# Nanobody design against an Acinetobacter DUF7738 protein

The target is a DUF7738 domain-containing protein from Acinetobacter, and the sequence used may be one domain of it. The site is a face of beta strands and their adjoining loops, where tyrosines and aliphatic side chains mix with many polar and acidic ones. The binder is a 120-residue nanobody (VHH).

Target sequence: MKKFIITALLAASTSSAFAIDHMLINGKKVTMEDSRSTLTQKLGKPSSTGKGYNEWKFGSTQVYAAYNQYGLQKLSAMTTGNTSSLVAVVNDKRIQLRKDTFNNVTSKLKRGCTDIQELRYADQYTFSTRIGAEGEYNAVFEAEGKTDPIYSITFTYEDAEYNQGCNY

Starting binder: DVQLVESGGGLVQAGGSLGLSCAASGTFHFFVYMGWYRQAPGKQREMVATSTRLGSTKYADSAKGRFTISRDNAKNTVYLQMNSLKPEDTAVYYCNYVSKLALSKPEEYWGQGTQVTVSS

Computed backbone of the complex, before any changes:
């Protein structure tokens, strides 16, 4: 009798909110476990819809969701504004869009890969770290330089074609 | 697919002004760069002005002080205001957009070009 109760308590504890990496968008907790329908319930009607995606525009912040036959594959938030209230909680660390710098992100999260690409007129700094219960997807952060505030936070099942500066 | 549509080219007298625009349509993308390039007959394509997503701008030396780039991210549109035009500004002007999202490769898009002719 007591052994079944202990097993049930262990199963319940594995579903705690701290085990799930998420974004806070307009006060709504969104995760890679969301679907097209639950994202629509949380974020409202998309500003635009296309083949396999939805987009929401919240002032200067765009939110993009991409789907395939397996469900949500990418959830991205990007801004052109100087400020944003959008937060990601990744490995229990809070990362705020347009407030945390690239260096803040790498310092807080520690384990991951850094990729620096020289685009014609600016460098692009990308940090990725594995998230999910089995490391099955990535959290990705983008900035224009090491000391610049991040402009993009993405959760994605995509893996990088380039693996540079990895520290796992 | 992304399609870039340029407008605003034409014939103008030296010392005049002209405004170019370029709008993106089609599949949703995150553009990290929007810019203007030009190619005069017999010359290589050259950068005129660029703007990053966050509004950082760069200009060719030949454009500084005369041309102003701006962008409207809500409309995925980039503009080039050209003042004090000279005959040597005569060229086909191309808009160039670069998109990048997370771990995907950068994708580059070009317009078909718009002719600017500056007569003396």
């Amino acid at each position: 009798m007591k052994k079944f109760i202990i097993t049930a308590l262990l199963a319940a504890s594995t579903s705690s909110a701290f085990a799930i990496d998420h974004m806070l968008i307009n006060g709504k907790k969104v995760t890679m476990e969301d679907s097209r329908s639950t994202l629509t319930q949380k974020l409202g009607k998309p500003s635009s819809t296309g083949k396999g995606y939805n987009e929401w525009k919240f002032g200067s912040t765009q939110v993009y969701a991409a789907y395939n036959q397996y469900g949500l594959q990418k959830l991205s938030a990007m801004t052109t504004g100087n400020t944003s209230s959008l937060v990601a909680v990744v490995n229990d660390k809070r990362i705020q869009l347009r407030k945390d710098t690239f260096n803040n992100v790498t310092s807080k999260l520690k384990r991951g890969c850094t990729d620096i690409q020289e685009l014609r007129y600016a460098d692009q700094y990308t940090f990725s770290t594995r998230i999910g219960a089995e490391g099955e997807y990535n959290a990705v952060f983008e900035a224009e330089g090491k000391t610049d505030p991040i402009y993009s936070i993405t959760f994605t099942y995509e893996d990088a074609e380039y693996n540079q500066g990895c520290n796992y | 697919d992304v399609q870039l549509v340029e407008s605003g080219g034409g014939l103008v007298q030296a010392g005049g002004s002209l405004g170019l625009s370029c709008a993106a349509s089609g599949t949703f993308h995150f553009f990290v760069y929007m810019g203007w390039y030009r190619q005069a007959p017999g010359k290589q394509r050259e950068m005129v002005a660029t703007s990053t997503r966050l509004g950082s701008t760069k200009y060719a030396d030949s454009a500084k002080g005369r041309f102003t780039i701006s962008r409207d991210n809500a409309k995925n549109t980039v503009y080039l205001q050209m003042n004090s035009l000279k005959p040597e500004d005569t060229a086909v002007y191309y808009c160039n957009y670069v998109s990048k999202l997370a771990l995907s490769k950068p994708e580059e898009y070009w317009g078909q070009g718009t002719q600017v002719t500056v007569s003396s």

Nothing here has been tested at the bench: the structures and all effects on binding are computed predictions. Numbering is sequential along each chain and follows no antibody scheme. Each trial mutates the best design so far, called the parent.

## Trial 1: L54N + L103R

Introducing L54N + L103R into the binder sharply lowers its predicted affinity, and the starting design remains the parent. In the parent, CDR2 Leu54 packs against target Thr80, Arg98, Glu144 and Tyr151, while CDR3 Leu103 lies on target Asn138, Val140 and the Glu158–Ala160 loop. The variant cannot be placed reliably on the target. Both mutations swap a nonpolar side chain for a polar one, so lost hydrophobic packing at either spot is a plausible cause.

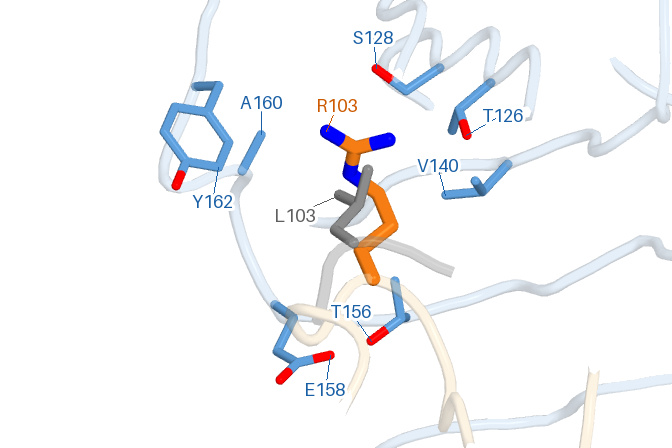
L103R, laid onto the parent's pose near target Val140, Glu158 and Ala160, with the old side chain gray, the new one orange and target residues blue. These views use one predicted model apiece and draw its polar contacts as dashes; a bond that most other predictions lack is treated as absent in the text.

## Trial 2: F28L + L101W

The predicted binding outlook for F28L + L101W is positive, and this variant becomes the parent. In CDR3, Trp101 keeps the leucine's contacts with target Tyr64 and Lys74 and also reaches Ser76, to which its indole can donate a hydrogen bond. In CDR1, Leu28 retains target Tyr64 but gives up the phenylalanine's contacts with Tyr53, Glu55 and Gln62. Binder Arg53 also loses its hydrogen bond to target Gln62. The tryptophan's reach may outweigh these losses, though neither mutation is tried alone.

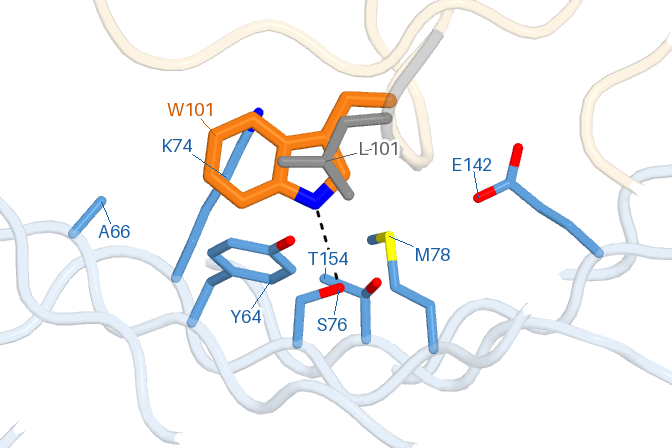
L101W among target Tyr64, Lys74, Ser76 and Met78.

## Trial 3: F30V + L103D

F30V + L103D is annotated as strongly affinity-reducing in the prediction, so the parent is kept. CDR1 Phe30 rests on target Tyr64 and Met78, good partners for an aromatic ring that a short valine may struggle to reach. Asp103 would bring a negative charge to a patch bordered by target Glu158 and Asp159. No dependable pose emerges, so both explanations are inferred from the parent.

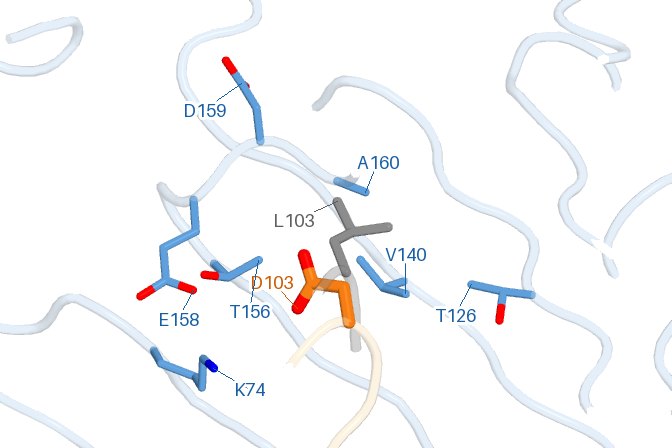
L103D near target Val140, Glu158, Asp159 and Ala160.

## Trial 4: T27L + Y33F + L54F + L103Y

The T27L + Y33F + L54F + L103Y variant is expected to bind far less well than the parent and is dropped. In the parent's CDR1, Thr27 touches target Tyr53, and Tyr33 packs against target Tyr121 and Ala122. The variant's position on the target is unresolved. Rigid rings may fit poorly where binder Leu54 and Leu103 sat, but the cause cannot be pinned on one mutation.

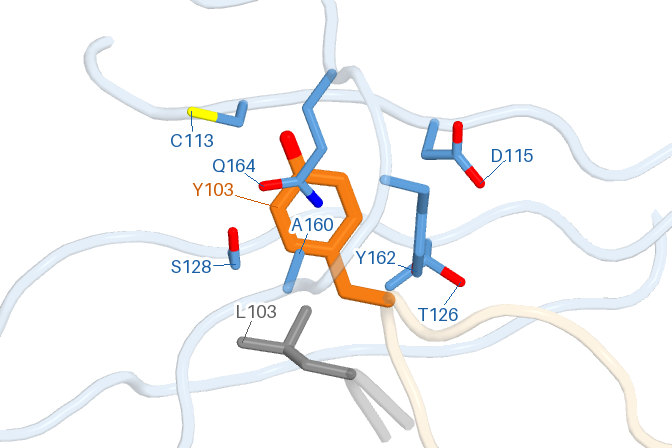
L103Y, laid onto the parent's pose near target Ser128, Ala160 and Tyr162.

## Trial 5: F30L + V32A + Y33E + L103H

For F30L + V32A + Y33E + L103H, the computed call on binding is strongly unfavorable, and the parent stays. The CDR1 mutations shrink or charge side chains that cover the target: Phe30 on Tyr64 and Met78, Val32 on Leu119, and Tyr33 on Tyr121 and Ala122. His103 puts a polar ring where leucine met target Val140. With no convincing complex to inspect, a broad loss of nonpolar contact is only a likely explanation.

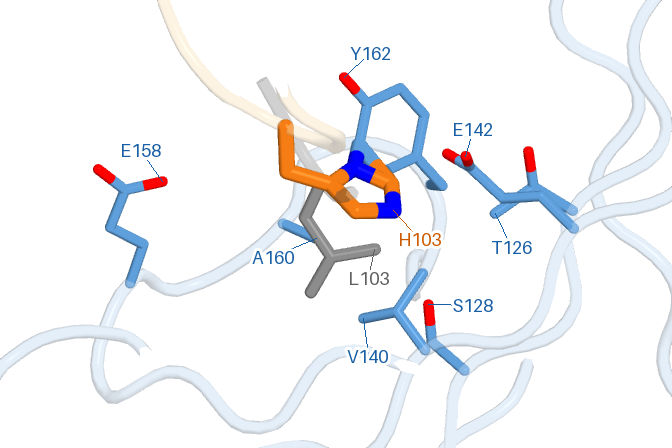
L103H near target Val140, Glu158 and Ala160.

## Trial 6: L28I + N96S + L103F

Introducing L28I + N96S + L103F is predicted to weaken binding greatly, and none of the mutations is retained. In the parent, Leu28 packs on target Tyr64 and CDR3 Asn96 only grazes target Arg120. The variant again lacks a trustworthy pose. Phenylalanine keeps binder position 103 nonpolar, which suggests that shape matters there too, although the other mutations could be responsible.

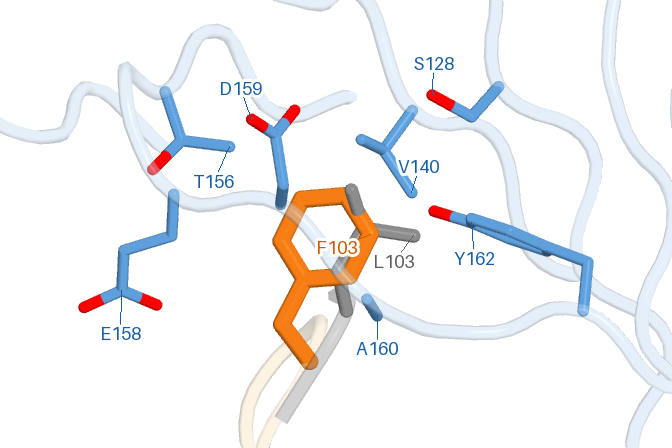
L103F near target Val140, Glu158, Asp159 and Ala160.

## Trial 7: N96Q + L103M

For N96Q + L103M, the modelled binding outlook is strongly negative, leaving the parent unchanged. Flexible Met103 covers much of the leucine's patch but misses target Asn138. The longer Gln96 packs on target Tyr121, where asparagine brushed Arg120. Elsewhere, binder Tyr33 and Lys58 gain packing, but hydrogen bonds from binder Tyr37 to target Arg120 and from binder Lys100 to target Thr126 disappear, as does binder Leu28's contact with target Tyr64. These scattered changes only partly explain so large a drop.

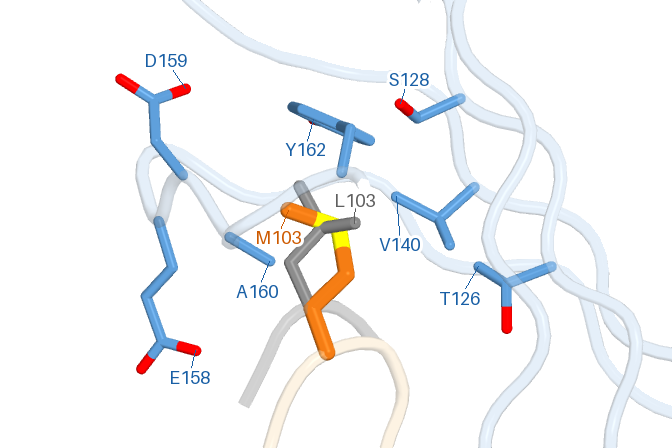
L103M beside target Val140, Glu158, Asp159 and Ala160.

## Trial 8: L28E + T50S + L54Q + K58Y

The computed annotation for L28E + T50S + L54Q + K58Y is strongly affinity-reducing, and the variant is set aside. In the parent's CDR2, Thr50 packs on target Tyr121 and Lys58 hydrogen-bonds to that residue's backbone. Glu28 and Gln54 replace leucines that lie against target Tyr64 and Tyr151, respectively. No binding mode is predicted with confidence. As in trial 1, a polar amide at binder position 54 is one suspect among several.

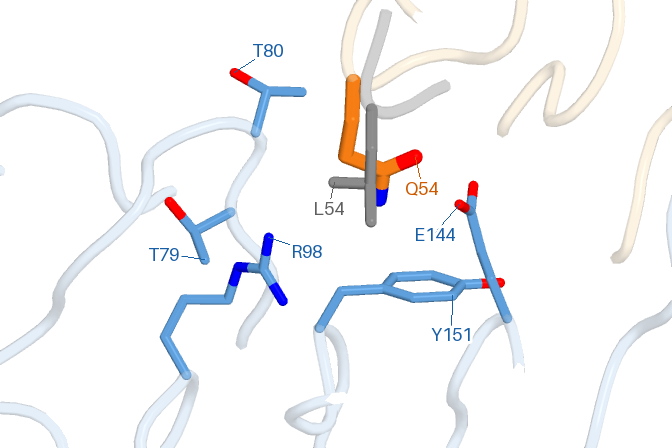
L54Q, laid onto the parent's pose near target Thr80, Arg98, Glu144 and Tyr151.

## Trial 9: T52L + A102S + S104A

Predicted binding of T52L + A102S + S104A falls far below that of the parent, which is kept. CDR2 Leu52 packs on target Ala122 and Glu144 but lacks the hydroxyl that bonded to Glu144. In CDR3, Ser102 still hydrogen-bonds to target Glu142 but loses the alanine's packing on Val140 and Thr154. Ala104 gives up the serine's hydrogen bonds to target Lys74 and Glu158. Each mutation changes the polarity of a well-matched residue, and the costs probably add up.

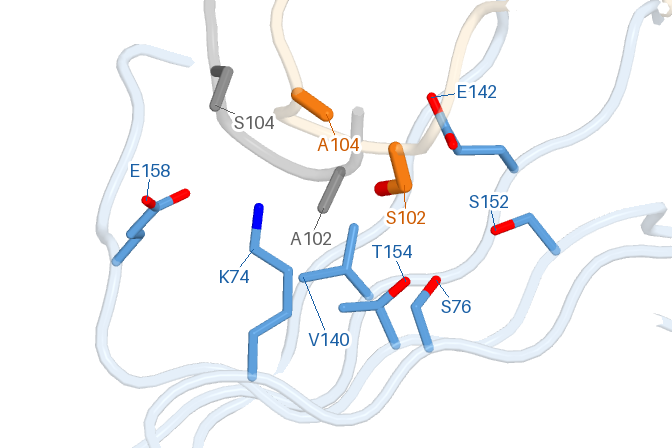
A102S and S104A near target Lys74, Val140, Glu142, Thr154 and Glu158.

## Trial 10: Y33V + T52S + L54I

Y33V + T52S + L54I is evaluated as favorable for predicted binding, and all three mutations carry forward. Ser52 preserves the hydrogen bond to target Glu144. Ile54 stays on target Arg98, Glu144 and Tyr151, though it leaves Thr80. Val33 keeps target Ala122 and releases Tyr121. Binder Val98 and Trp110 now pack on target Arg120, while binder Tyr37 loses its hydrogen bond to it. Trimming the tyrosine may let the binder settle differently against this loop, but the gain belongs to the set.

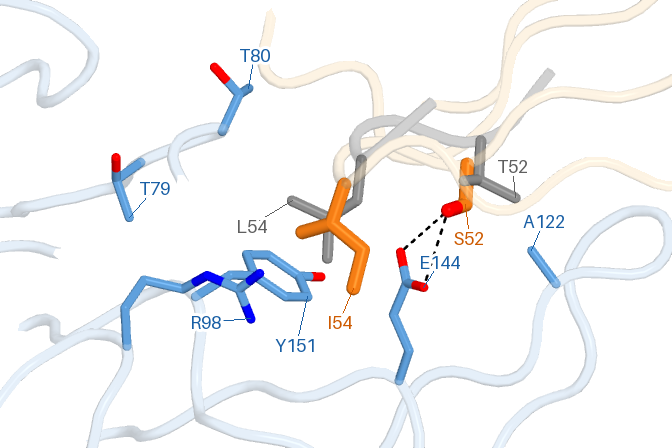
L54I and T52S near target Arg98, Glu144 and Tyr151.

## Trial 11: L28F + T57L + N96T + W101L

Introducing L28F + T57L + N96T + W101L raises predicted affinity, making this the new parent. Phe28 adds target Glu55 to the leucine's contacts with Tyr53 and Tyr64. Leu101 loses the hydrogen bond to target Ser76 but still packs on Tyr64, Lys74 and Met78. Thr96 no longer touches target Arg120, and CDR2 position 57 has no lasting contact before or after. Binder Arg53 gains a hydrogen bond to the backbone of target Thr79, and the backbone of binder Ile54 gains one to target Glu144.

Both mutations from trial 2 are undone here, so neither is essential in this background. T57L and N96T may act indirectly, but their share is unknown.

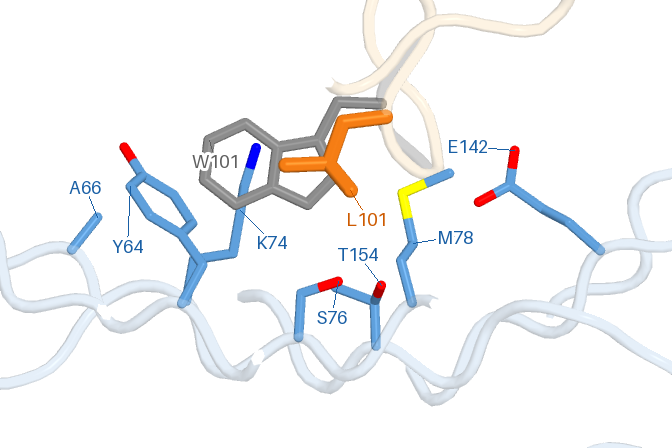
W101L among target Tyr64, Lys74, Ser76 and Met78.

## Trial 12: T50V + S52T

The expected binding outlook for T50V + S52T is negative, and the parent stands. Thr52 keeps the hydrogen bond to target Glu144 and adds packing on Ala122. Val50 just brushes target Arg120, where threonine also skimmed Tyr121. In CDR1, Thr27 and Phe28 lose target Tyr53, and His29 takes over contact with it and with Glu55. The local contacts offer no clear reason for the decline.

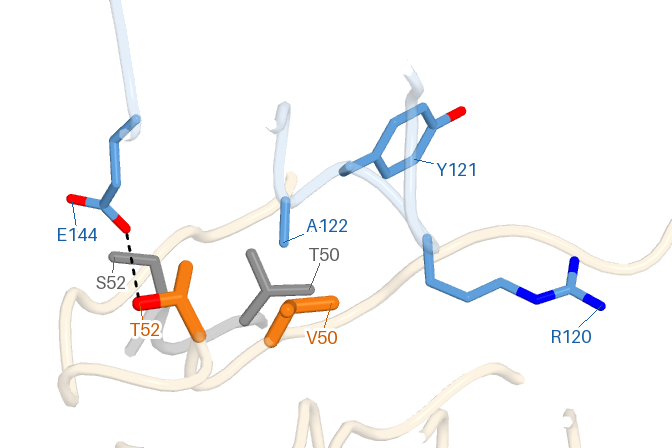
S52T and T50V near target Arg120, Tyr121, Ala122 and Glu144.

## Trial 13: R53K + S104P

R53K + S104P is annotated as greatly reducing modelled affinity and is not adopted. CDR2 Arg53 hydrogen-bonds to target Gln62 and the Thr79 backbone while packing on Met78, Thr80 and Tyr151. Lysine keeps the charge but lacks the flat guanidinium group that can bridge such partners. Proline removes the hydroxyl that binder Ser104 offers target Glu158 and constrains the backbone. Either change could explain why the variant finds no well-defined pose.

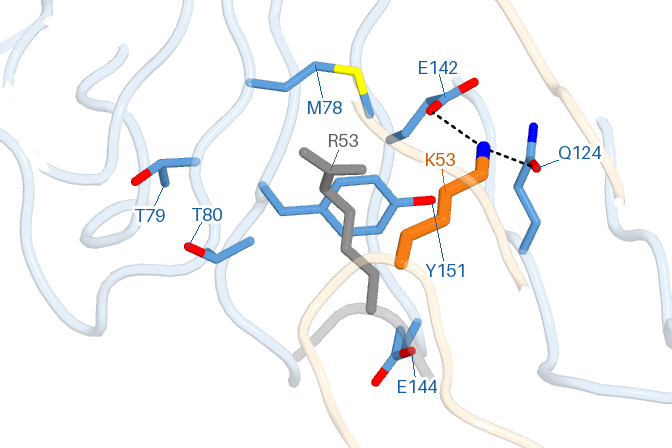
R53K near target Met78, Thr79, Thr80 and Tyr151.

## Trial 14: I54L + L101I + S104Y

The I54L + L101I + S104Y variant underperforms the parent by a wide margin in predicted binding and is discarded. Leu54 keeps target Arg98 and Glu144 but loses Thr80, Tyr151 and its backbone hydrogen bond. Ile101 holds only target Lys74, leaving Tyr64 and Met78. Tyr104 still hydrogen-bonds to target Glu158 and also packs against it. Leu54 packed well in earlier parents, so the CDR3 mutations may be shifting the fit.

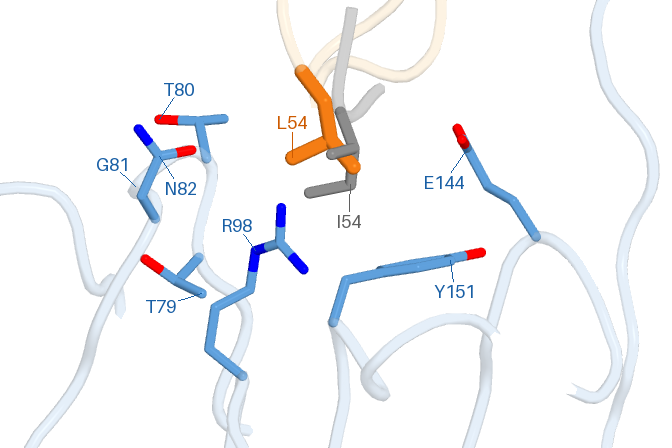
I54L near target Thr80, Arg98, Glu144 and Tyr151.

## Trial 15: V33I + S56R

The predicted effect of V33I + S56R on binding is strongly unfavorable, so the parent is retained. Ile33 adds target Leu119 to the valine's contact with Ala122, while neighboring binder Val32 loses target Leu119 and Gln124. CDR2 Arg56 forms a salt bridge with target Asp148 in place of the serine's hydrogen bond to Glu144, and binder Arg53 loses its bond to the target Thr79 backbone. The new contacts apparently do not compensate for those displaced.

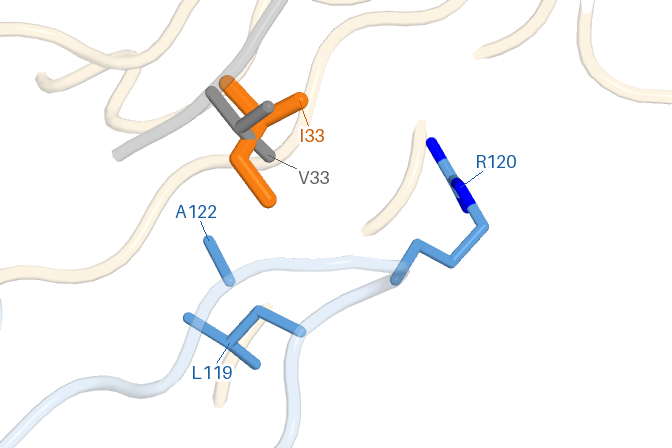
V33I beside target Leu119, Arg120 and Ala122.

## Final design

The best design comes from trial 11 and differs from the start by Y33V + T52S + L54I + T57L + N96T. Its predicted binding is far better than the starting design's, and its interface is modelled with confidence.

Final binder: DVQLVESGGGLVQAGGSLGLSCAASGTFHFFVVMGWYRQAPGKQREMVATSSRIGSLKYADSAKGRFTISRDNAKNTVYLQMNSLKPEDTAVYYCTYVSKLALSKPEEYWGQGTQVTVSS

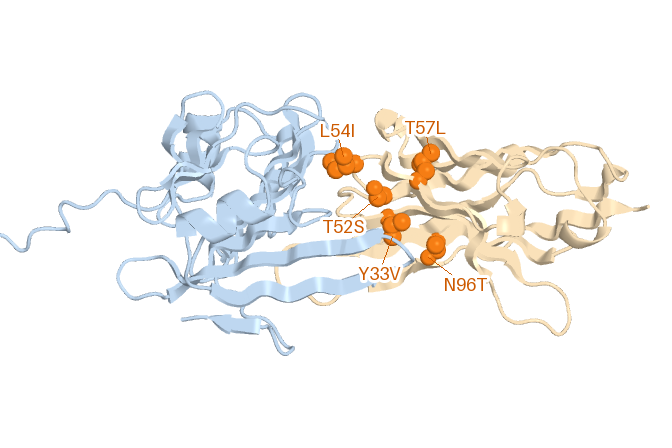
The final complex, with the target pale blue, the binder pale orange and side chains that differ from the start shown as orange spheres.

## What the target wants

The predictions favor a CDR3 with Ala102 and Leu103 over target Val140, flanked by polar partners: binder Lys100 for target Glu142, Ser104 for Glu158, Lys105 for Glu161 and Glu108 for Arg120. Every variant replacing Leu103 fares far worse, though each carries other mutations too. Binder position 101 accepts leucine or tryptophan against target Tyr64 and Lys74.

In CDR2, they favor small hydroxyl side chains at 52 and 56 for target Glu144, arginine at 53, and isoleucine or leucine at 54 against target Arg98 and Tyr151. In CDR1, they favor Phe28 and Phe30 on target Tyr64 and its neighbors, with valines at 32 and 33 along target Leu119 and Ala122.

The changes to avoid, judging from these combined mutations, are polar or aromatic replacements at binder positions 54 and 103, shrinking Phe30, and giving up the hydroxyls that face target Glu144 and Glu158.